The target is the WSC domain of WSC domain-containing protein ARB_07870 from Arthroderma benhamiae.

Target sequence: GYNYTGCYSDSPSNRTLSGSFTYNEKMTVELCASFCNGTKYFGVEYFSECYCGANMFPGSTIQPESDCGFFFSANKTQHCGGSNRINIYTKL

Starting antibody Fv, numbered sequentially along each chain: VH: QVQLVQSGAEVKKPGASVKVSCKAFGYTSTNSAIHWVRQAPGQGLEWVGWIVMGRPRTKYAQKFQGRVTMTRDTSISTAYMELSRLRSDDTAVYYCAREILVEPGLSRFVWGQGTMVTVSS VL: DIQMTQSPSSVSASVGDRVTIACRASQDVLDFLNWYQQRPGKAPQLLIYAADNLDSGVPSRFSGSGSGTDFTLTINSLQPEDFATYYCQQEFTGELTFGGGTKLEIK

Modelled complex:
Amino acid sequence: GYNYTGCYSDSPSNRTLSGSFTYNEKMTVELCASFCNGTKYFGVEYFSECYCGANMFPGSTIQPESDCGFFFSANKTQHCGGSNRINIYTKL
Amino acid sequence: QVQLVQSGAEVKKPGASVKVSCKAFGYTSTNSAIHWVRQAPGQGLEWVGWIVMGRPRTKYAQKFQGRVTMTRDTSISTAYMELSRLRSDDTAVYYCAREILVEPGLSRFVWGQGTMVTVSS
Amino acid sequence: DIQMTQSPSSVSASVGDRVTIACRASQDVLDFLNWYQQRPGKAPQLLIYAADNLDSGVPSRFSGSGSGTDFTLTINSLQPEDFATYYCQQEFTGELTFGGGTKLEIK
């Protein structure tokens, strides 16, 4: 499985996770984990976005959890990052 | 109830570009994506890509990378697909489609009526 | 890339027959599988979403089943208006991948 790692900065020009990515109106933490299964990291952002990556961009920095207050469109009980903020999960 | 209305048919010469519009009516989310799908005469359905309406995030099928550009104008709830350097095998009906949540974990797609693009010399 | 394989590619059947159409995904797509009906000259119309949910207004003679990689669309009592091409489509990856279609001809 995956463990939650934290809320990190993100930007279009310097994506924290630059591997595969997708969008799905039904996105949740669990769906993103399934989509990214086999990569070290996944991240969720902006209501419905999912990013995968083998490495994190070194310039991305941990941020207060309050910055990652968006909820998934499909699950109002799960956070999915924020504006230029990504919730990161690490495979263990 | 969501309805997607597309621009009218187009006839183009090889090498030209075409821009198809897709306007959404009814209750819609600004965070969702518009997909584009095409169907050549007598053929199956082929995904072209998607654009998120709420921010300029796109993903294109590899076959179209470098020739397709998707844009949107949220003030009029309209998505656009522009395909450049047209070839005769780009002749197809181009559809837009949008995913709508029914409830948590369940969604359905709503489709536009289609736009015929004919590329002939 | 996910490939979606439909079988058969075409079928002829009589009014009242039970028809089944199969769809296989090259990888697990959970229940993120939709079925569409397309009449000649028309846009695809959603029949089934999330593998087994009938869309509003779809007759109960249509049903879907399956999960993971193997899915089936069933028409229990074929009607003349069911002449069309049927497509499966996955959305697990967020990209829309369609099967090759099944053309249903009514005798």

Every structure here, and every gain, loss or neutral effect, is a computed estimate rather than a measurement.

Round 1 changes heavy Ser32 to Tyr and heavy Glu99 to Leu. By the model, the result is more likely to bind, and it becomes the parent for further mutation. In CDR-H1, Ser32 rests against target Glu25, whereas Tyr32 makes a backbone hydrogen bond to target Tyr23. In CDR-H3, Leu99 gives up a hydrogen bond to target Glu25 and a salt bridge to Lys26 but lies against both. Removing an acid beside Glu25 may help, though this round cannot separate the mutations.

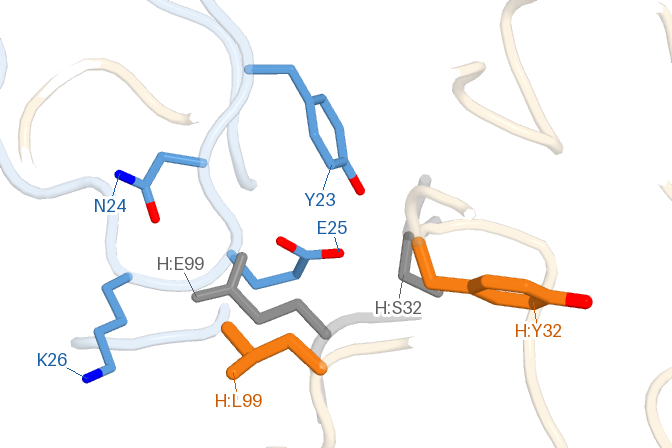
Heavy Ser32 to Tyr and Glu99 to Leu, with old side chains gray, new ones orange and target Tyr23 through Lys26 blue. In every panel, a dashed line is a polar contact in that particular model; the discussion ignores those that don't recur across predictions.

Round 2 changes light Thr93 to Ser, and the modelled likelihood of binding holds steady. Both residues bond to target Thr22 through their backbone in CDR-L3. Serine loses the contact with target Phe35, which appears dispensable here. The parent stays.

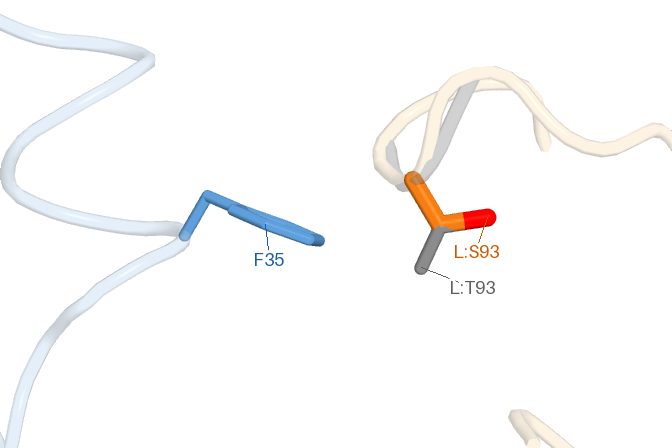
Light Thr93 to Ser beside target Phe35.

Round 3 combines heavy Asn31 to Gly, Arg55 to Phe and Arg57 to Tyr with light Phe92 to Trp. The model finds this variant far less likely to bind and cannot place it reliably. In the parent's CDR-H2, Arg55 pairs with target Glu45 and Glu49, and Arg57 hydrogen-bonds to target Tyr51. Losing both positive charges is a plausible cause, but the other mutations also replace interface residues.

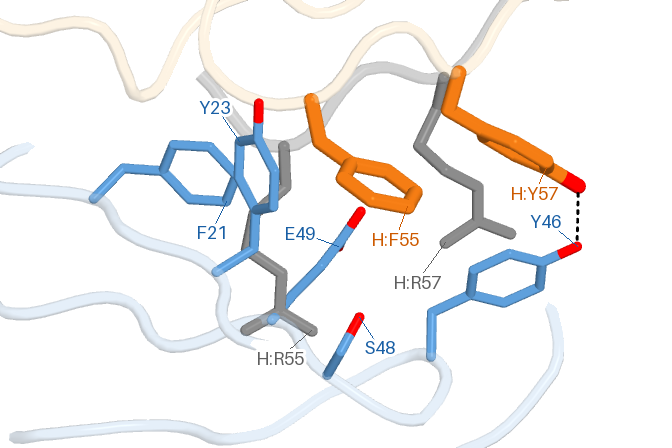
Heavy Arg55 to Phe and Arg57 to Tyr near target Phe21, Tyr46 and Glu49, with the old binder overlaid on the new pose.

In round 4, heavy Leu99 to Pro leaves predicted binding about as likely as before, and leucine is retained. Proline still meets target Glu25 but not Lys26, while heavy Trp50 and Lys59 gain contacts with target Thr22 and Phe21, respectively. These shifts may offset one another.

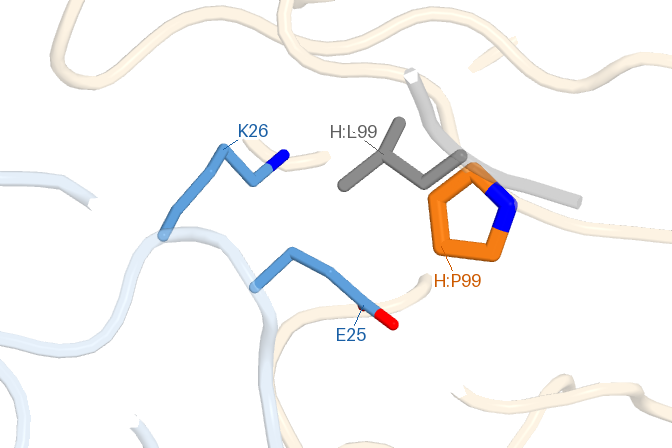
Heavy Leu99 to Pro beside target Glu25 and Lys26.

Round 5 reverts heavy Tyr32 to Ser. Binding becomes far less likely in the model, and no dependable pose emerges. This single reversion shows that the tyrosine matters in a parent carrying heavy Leu99. Its bond to target Tyr23 uses only backbone, so the ring may act indirectly, perhaps by shaping the loop.

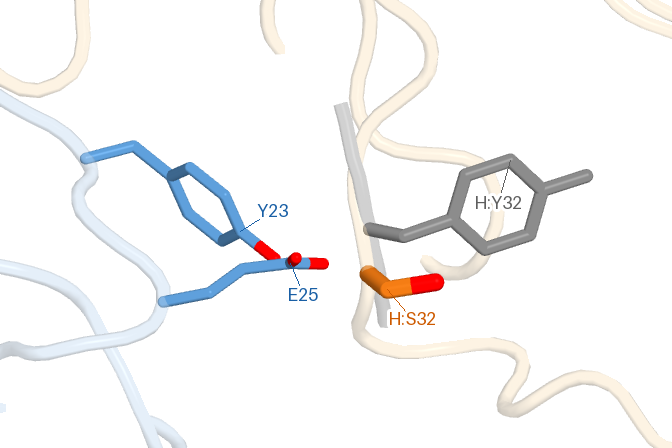
Heavy Tyr32 to Ser beside target Tyr23 and Glu25.

Round 6 takes heavy Arg55 to Leu, giving a design far less likely to bind, by the model. Leucine preserves the contact with target Tyr46 but cannot form the salt bridges to Glu45 and Glu49. This acidic pair evidently favors a positive partner, even with target Arg15 nearby, and hydrophobic contact seems a poor substitute.

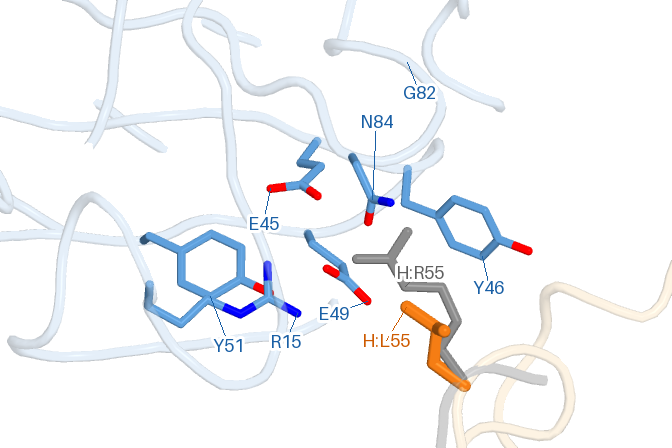
Heavy Arg55 to Leu among target Arg15, Glu45, Tyr46 and Glu49.

Round 7 joins heavy Tyr32 to Ser, Leu99 to Asn and Pro104 to Glu with light Glu91 to Asp. The model rates the combination less likely to bind. Heavy Asn99 gains a hydrogen bond to target Glu25, and light Asp91 keeps the salt bridge to target Lys26. However, heavy Ser32 only grazes the target, and light Phe92 leaves target Ser34 and Phe35. After round 5, the missing tyrosine is a natural suspect.

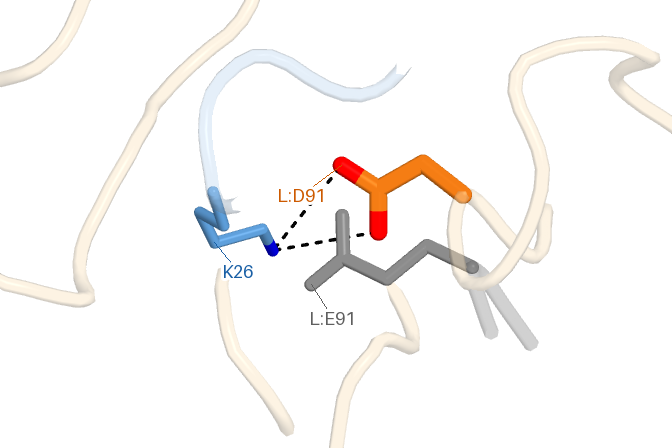
Light Glu91 to Asp beside target Lys26.

Round 8 changes light Leu30 to Phe, Asn53 to His, Glu91 to Asp and Thr93 to Ser. Binding is predicted to be less likely. Light Phe30 settles against Ser34 on the target's helix, while light His53 makes no lasting contact. The shorter light Asp91 and Ser93 keep their polar bonds but lose packing against target Lys26 and Phe35. The contacts do not single out a cause.

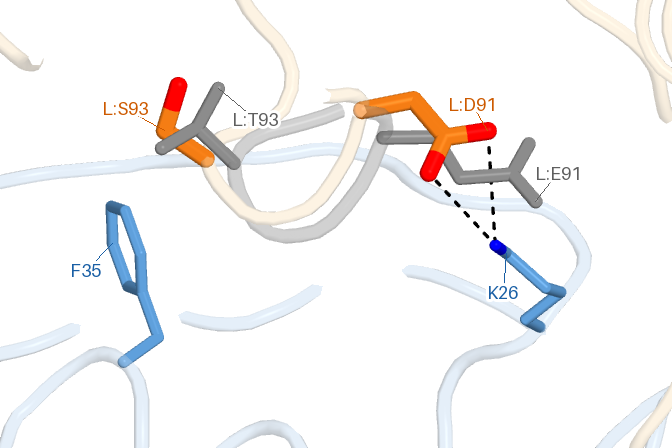
Light Glu91 to Asp and Thr93 to Ser with target Lys26 and Phe35.

Round 9 pairs heavy Pro56 to Gly and Pro104 to Glu with light Glu91 to Asp and Thr93 to Ser. This design is more likely to bind, by the model, and all four mutations enter the parent. The light residues preserve their bonds to target Thr22, Asn24 and Lys26, and heavy Lys59 gains a hydrogen bond to the backbone of target Phe21. Neither mutated heavy position touches the target steadily. Replacing the prolines may let the loops settle differently, but no mutation can be credited alone.

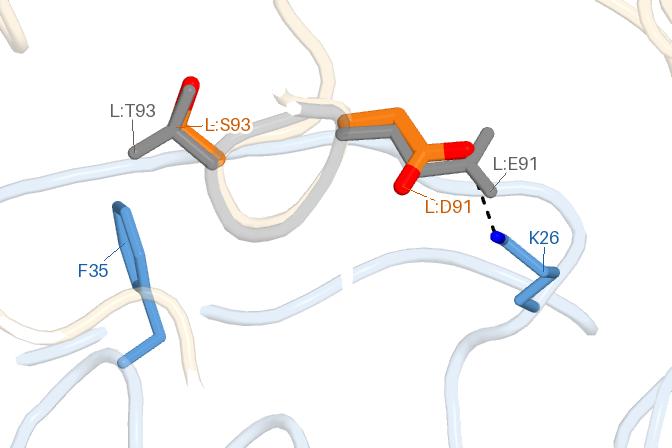
Target Lys26 and Phe35 beside light Glu91 to Asp and Thr93 to Ser.

In round 10, heavy Asn31 to His and Tyr32 to Asn make modelled binding far less likely. His31 retains the contacts with target Tyr23 and Phe47, while Asn32 bonds to target Glu25 in place of Tyr23. Heavy Leu101 also loses target Glu25 and Ser73. Again, removing the tyrosine accompanies a setback.

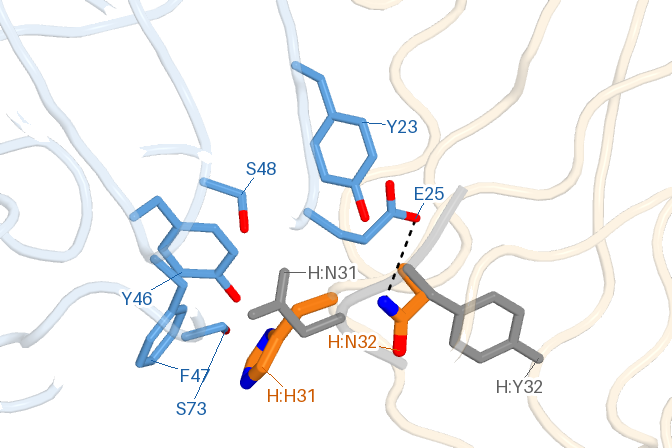
Heavy Asn31 to His and Tyr32 to Asn near target Tyr23, Glu25, Phe47 and Ser73.

Round 11 trims heavy Leu99 to Gly, which the model finds slightly more likely to bind, so glycine is carried forward. It scarcely reaches target Glu25, and CDR-H1 loses backbone bonds to the target. In exchange, heavy Leu101 meets target Lys26, and heavy Trp50 and Lys59 press against target Thr22 and Phe21. Other residues seem able to compensate for the missing side chain.

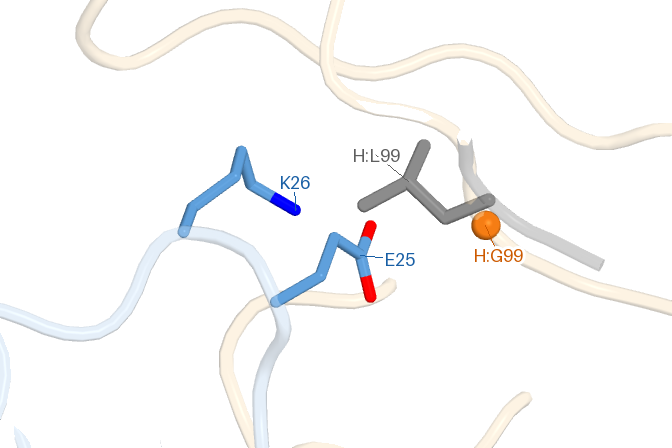
Heavy Leu99 to Gly beside target Glu25 and Lys26.

Round 12 changes heavy Tyr32 to Ser, Val52 to Asn, Gly56 to Pro and Glu104 to Asp. By the model, binding is less likely. Asn52 trades valine's packing against target Tyr23 for a hydrogen bond to Glu49, and Asp104 loses a faint contact with target Ala74. The nonpolar contact may be worth more than the new bond, but the two reversions confound that reading.

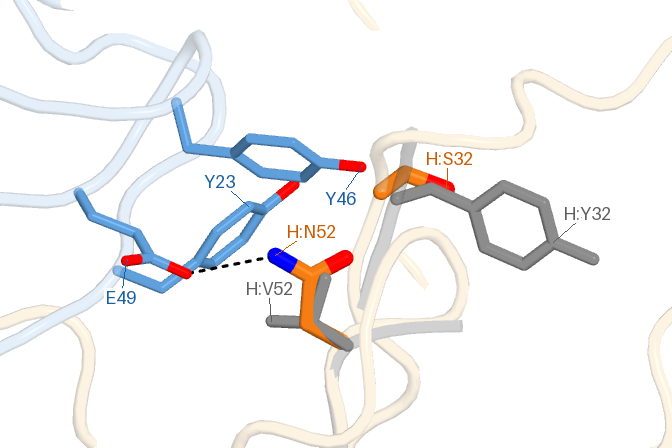
Heavy Val52 to Asn and Tyr32 to Ser near target Tyr23, Tyr46 and Glu49.

Round 13 brings together heavy Asn31 to His and Gly99 to Leu with light Leu30 to Phe and Ser93 to Thr. The variant is computed to be less likely to bind. The larger side chains add packing against target Tyr46, Glu25, Lys26, Ser34 and Phe35, yet heavy Lys59 lets go of target Phe21. Heavy His31 and light Phe30 have each appeared in an earlier setback, though neither alone.

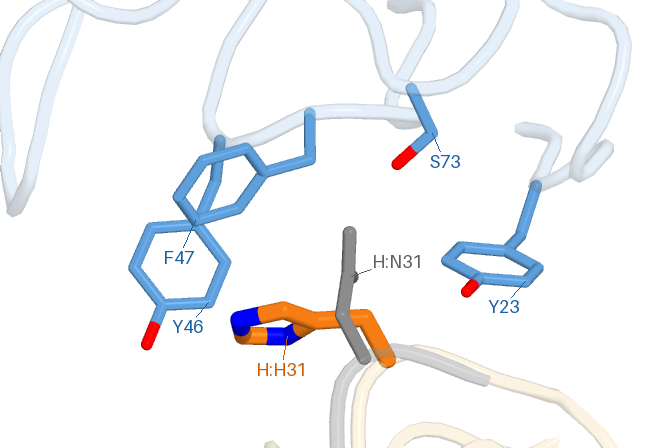
Heavy Asn31 to His among target Tyr23, Tyr46, Phe47 and Ser73.

Round 14 changes heavy Asn31 to Asp, heavy Lys59 to Arg and light Ser93 to Tyr, and the model judges binding less likely. Heavy Asp31 and Arg59 make hydrogen bonds but no longer lie against target Phe47 and Phe21. Light Tyr93 reaches target Phe35 while losing the backbone bond to Thr22. Serine and threonine both keep that bond, suggesting that a small residue suits this position.

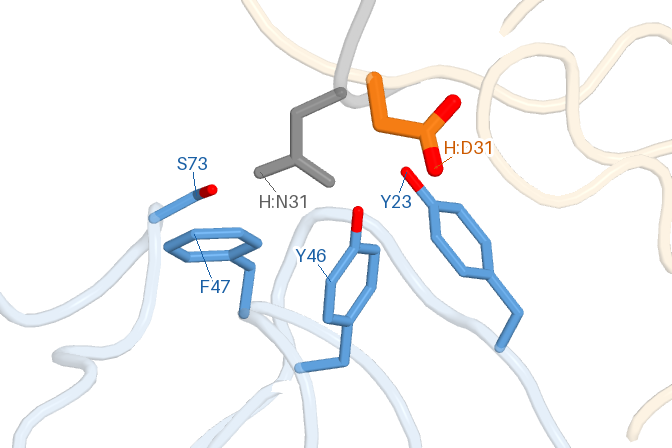
Heavy Asn31 to Asp among target Tyr23, Tyr46, Phe47 and Ser73.

Round 15 combines heavy Val52 to Gly, Gly99 to Leu and Glu104 to Pro with light Asp55 to Glu. Predicted binding is far less likely. Heavy Gly52 has no side chain to cover target Tyr23, and neighboring Trp50 and Lys59 of the heavy chain lose packing along the same target strand. Heavy Pro104 and light Glu55 make no steady contact, and heavy Leu99 is tolerated elsewhere, so the gap at heavy 52 is a plausible but unproven cause.

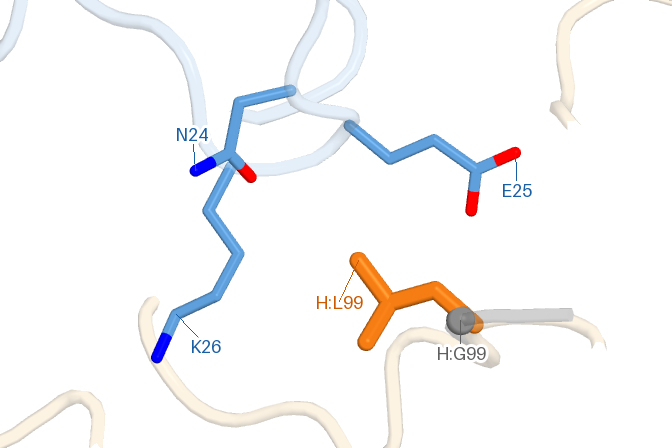
Heavy Gly99 to Leu beside target Asn24, Glu25 and Lys26.

In round 16, heavy Val52 to Thr makes the design slightly more likely to bind, by the model, and is kept. Threonine has valine's branched shape and still lies against target Tyr23. Heavy Glu104 gains contact with target Asn75, while heavy Lys59 loses its packing against target Phe21. These small shifts do not clearly explain the gain.

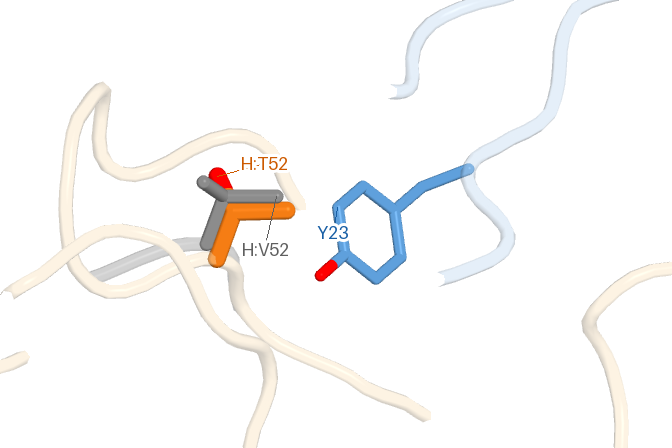
Heavy Val52 to Thr beside target Tyr23.

Round 17 changes heavy Arg57 to Leu, Gly99 to Leu and Ser107 to Gly. The model finds binding slightly more likely, and this becomes the parent. Leu57 gives up polar bonds to target Glu49 and Tyr51, but rests against Phe21 and Glu49 without placing a positive charge near target Arg15. Gly107 surrenders hydrogen bonds to target Glu25 and Lys26 as Leu99 covers both, and the CDR-H1 backbone bonds return. Relief of repulsion may contribute, though the effects are not separated.

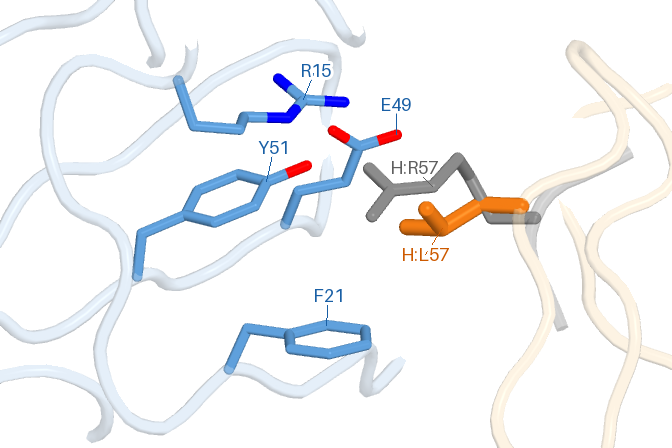
Heavy Arg57 to Leu among target Arg15, Phe21, Glu49 and Tyr51.

Round 18 takes heavy Asn31 to Tyr, Arg55 to Lys, Leu99 to Lys and Leu101 to Gln. The result is far less likely to bind in the model, and its pose is uncertain. The parent's two leucines lie over target Glu25 and Lys26. Polar replacements may spoil that packing, and heavy Lys99 could repel target Lys26. Heavy Lys55 keeps its charge but may not span both target glutamates as arginine does.

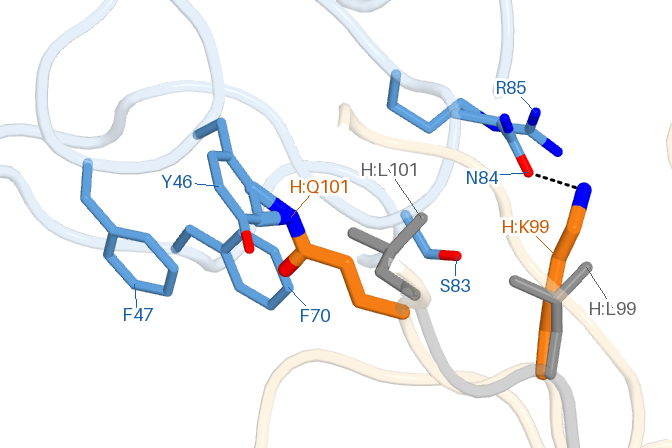
Heavy Leu99 to Lys and Leu101 to Gln near target Tyr46, Phe47, Phe70 and Arg85, with the old binder overlaid on the new pose.

Round 19 changes heavy Leu99 to Tyr and light Asp91 to Gln. By the model, this pair is less likely to bind, so the parent stands. Heavy Tyr99 still covers target Glu25 and Lys26, but CDR-H1 loses its backbone bonds to target Tyr23 and Glu25. Neutral light Gln91 keeps the backbone bond to target Asn24 and forfeits the salt bridge to Lys26. Either the bulk or the lost charge could be responsible.

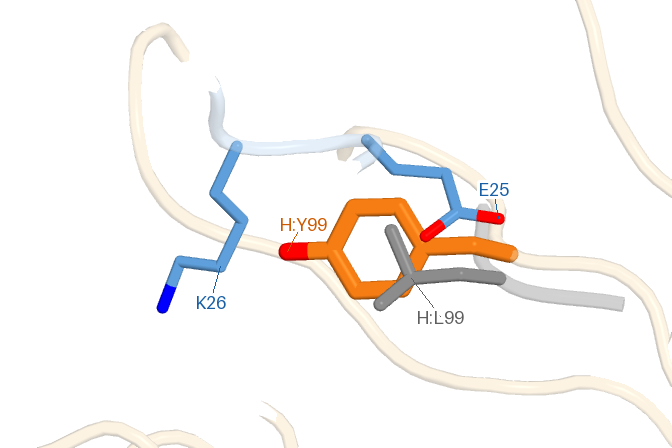
Heavy Leu99 to Tyr beside target Glu25 and Lys26.

The best design is that of round 17, which has a confidently modelled interface and is predicted to be far more likely to bind than the start. It carries heavy Tyr32, Thr52, Gly56, Leu57, Leu99, Glu104 and Gly107, with light Asp91 and Ser93.

Its sequence: VH: QVQLVQSGAEVKKPGASVKVSCKAFGYTSTNYAIHWVRQAPGQGLEWVGWITMGRGLTKYAQKFQGRVTMTRDTSISTAYMELSRLRSDDTAVYYCARLILVEEGLGRFVWGQGTMVTVSS VL: DIQMTQSPSSVSASVGDRVTIACRASQDVLDFLNWYQQRPGKAPQLLIYAADNLDSGVPSRFSGSGSGTDFTLTINSLQPEDFATYYCQQDFSGELTFGGGTKLEIK

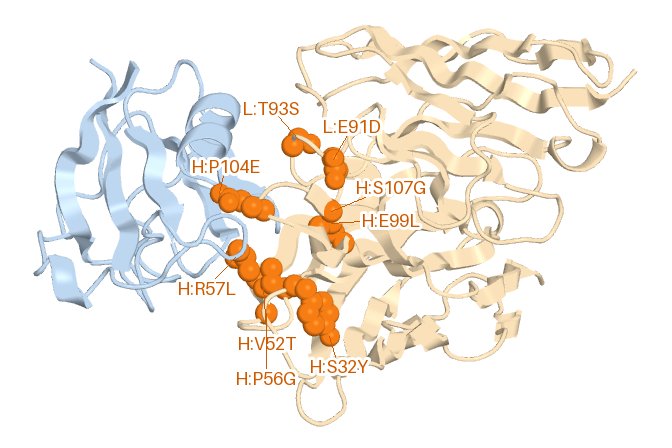
The whole final complex, with the target pale blue, the binder pale orange and side chains that differ from the start as orange spheres.

The predictions favor a binder that follows target Phe21 through Lys26 with backbone hydrogen bonds and close packing, while answering the nearby charges. The clearest preferences, each tested alone, are tyrosine at heavy 32 and arginine at heavy 55, the latter facing target Glu45 and Glu49. Less direct evidence supports an acid at light 91 for target Lys26, a small branched residue at heavy 52 for target Tyr23, and a small residue at light 93. Heavy Trp50, Leu57 and Lys59 cover target Phe21, heavy Leu101 lies over target Glu25 and Lys26, and light Phe32 and Phe92 meet the target's helix. Heavy 99 accepts leucine, proline or glycine.

The predictions disfavor removing heavy Tyr32 or the charge of heavy Arg55. Judging only from combined mutations, they also argue against emptying heavy 52, neutralizing light 91, replacing heavy Asn31, or adding aromatic bulk at light 30 or 93, even when it brings a new contact.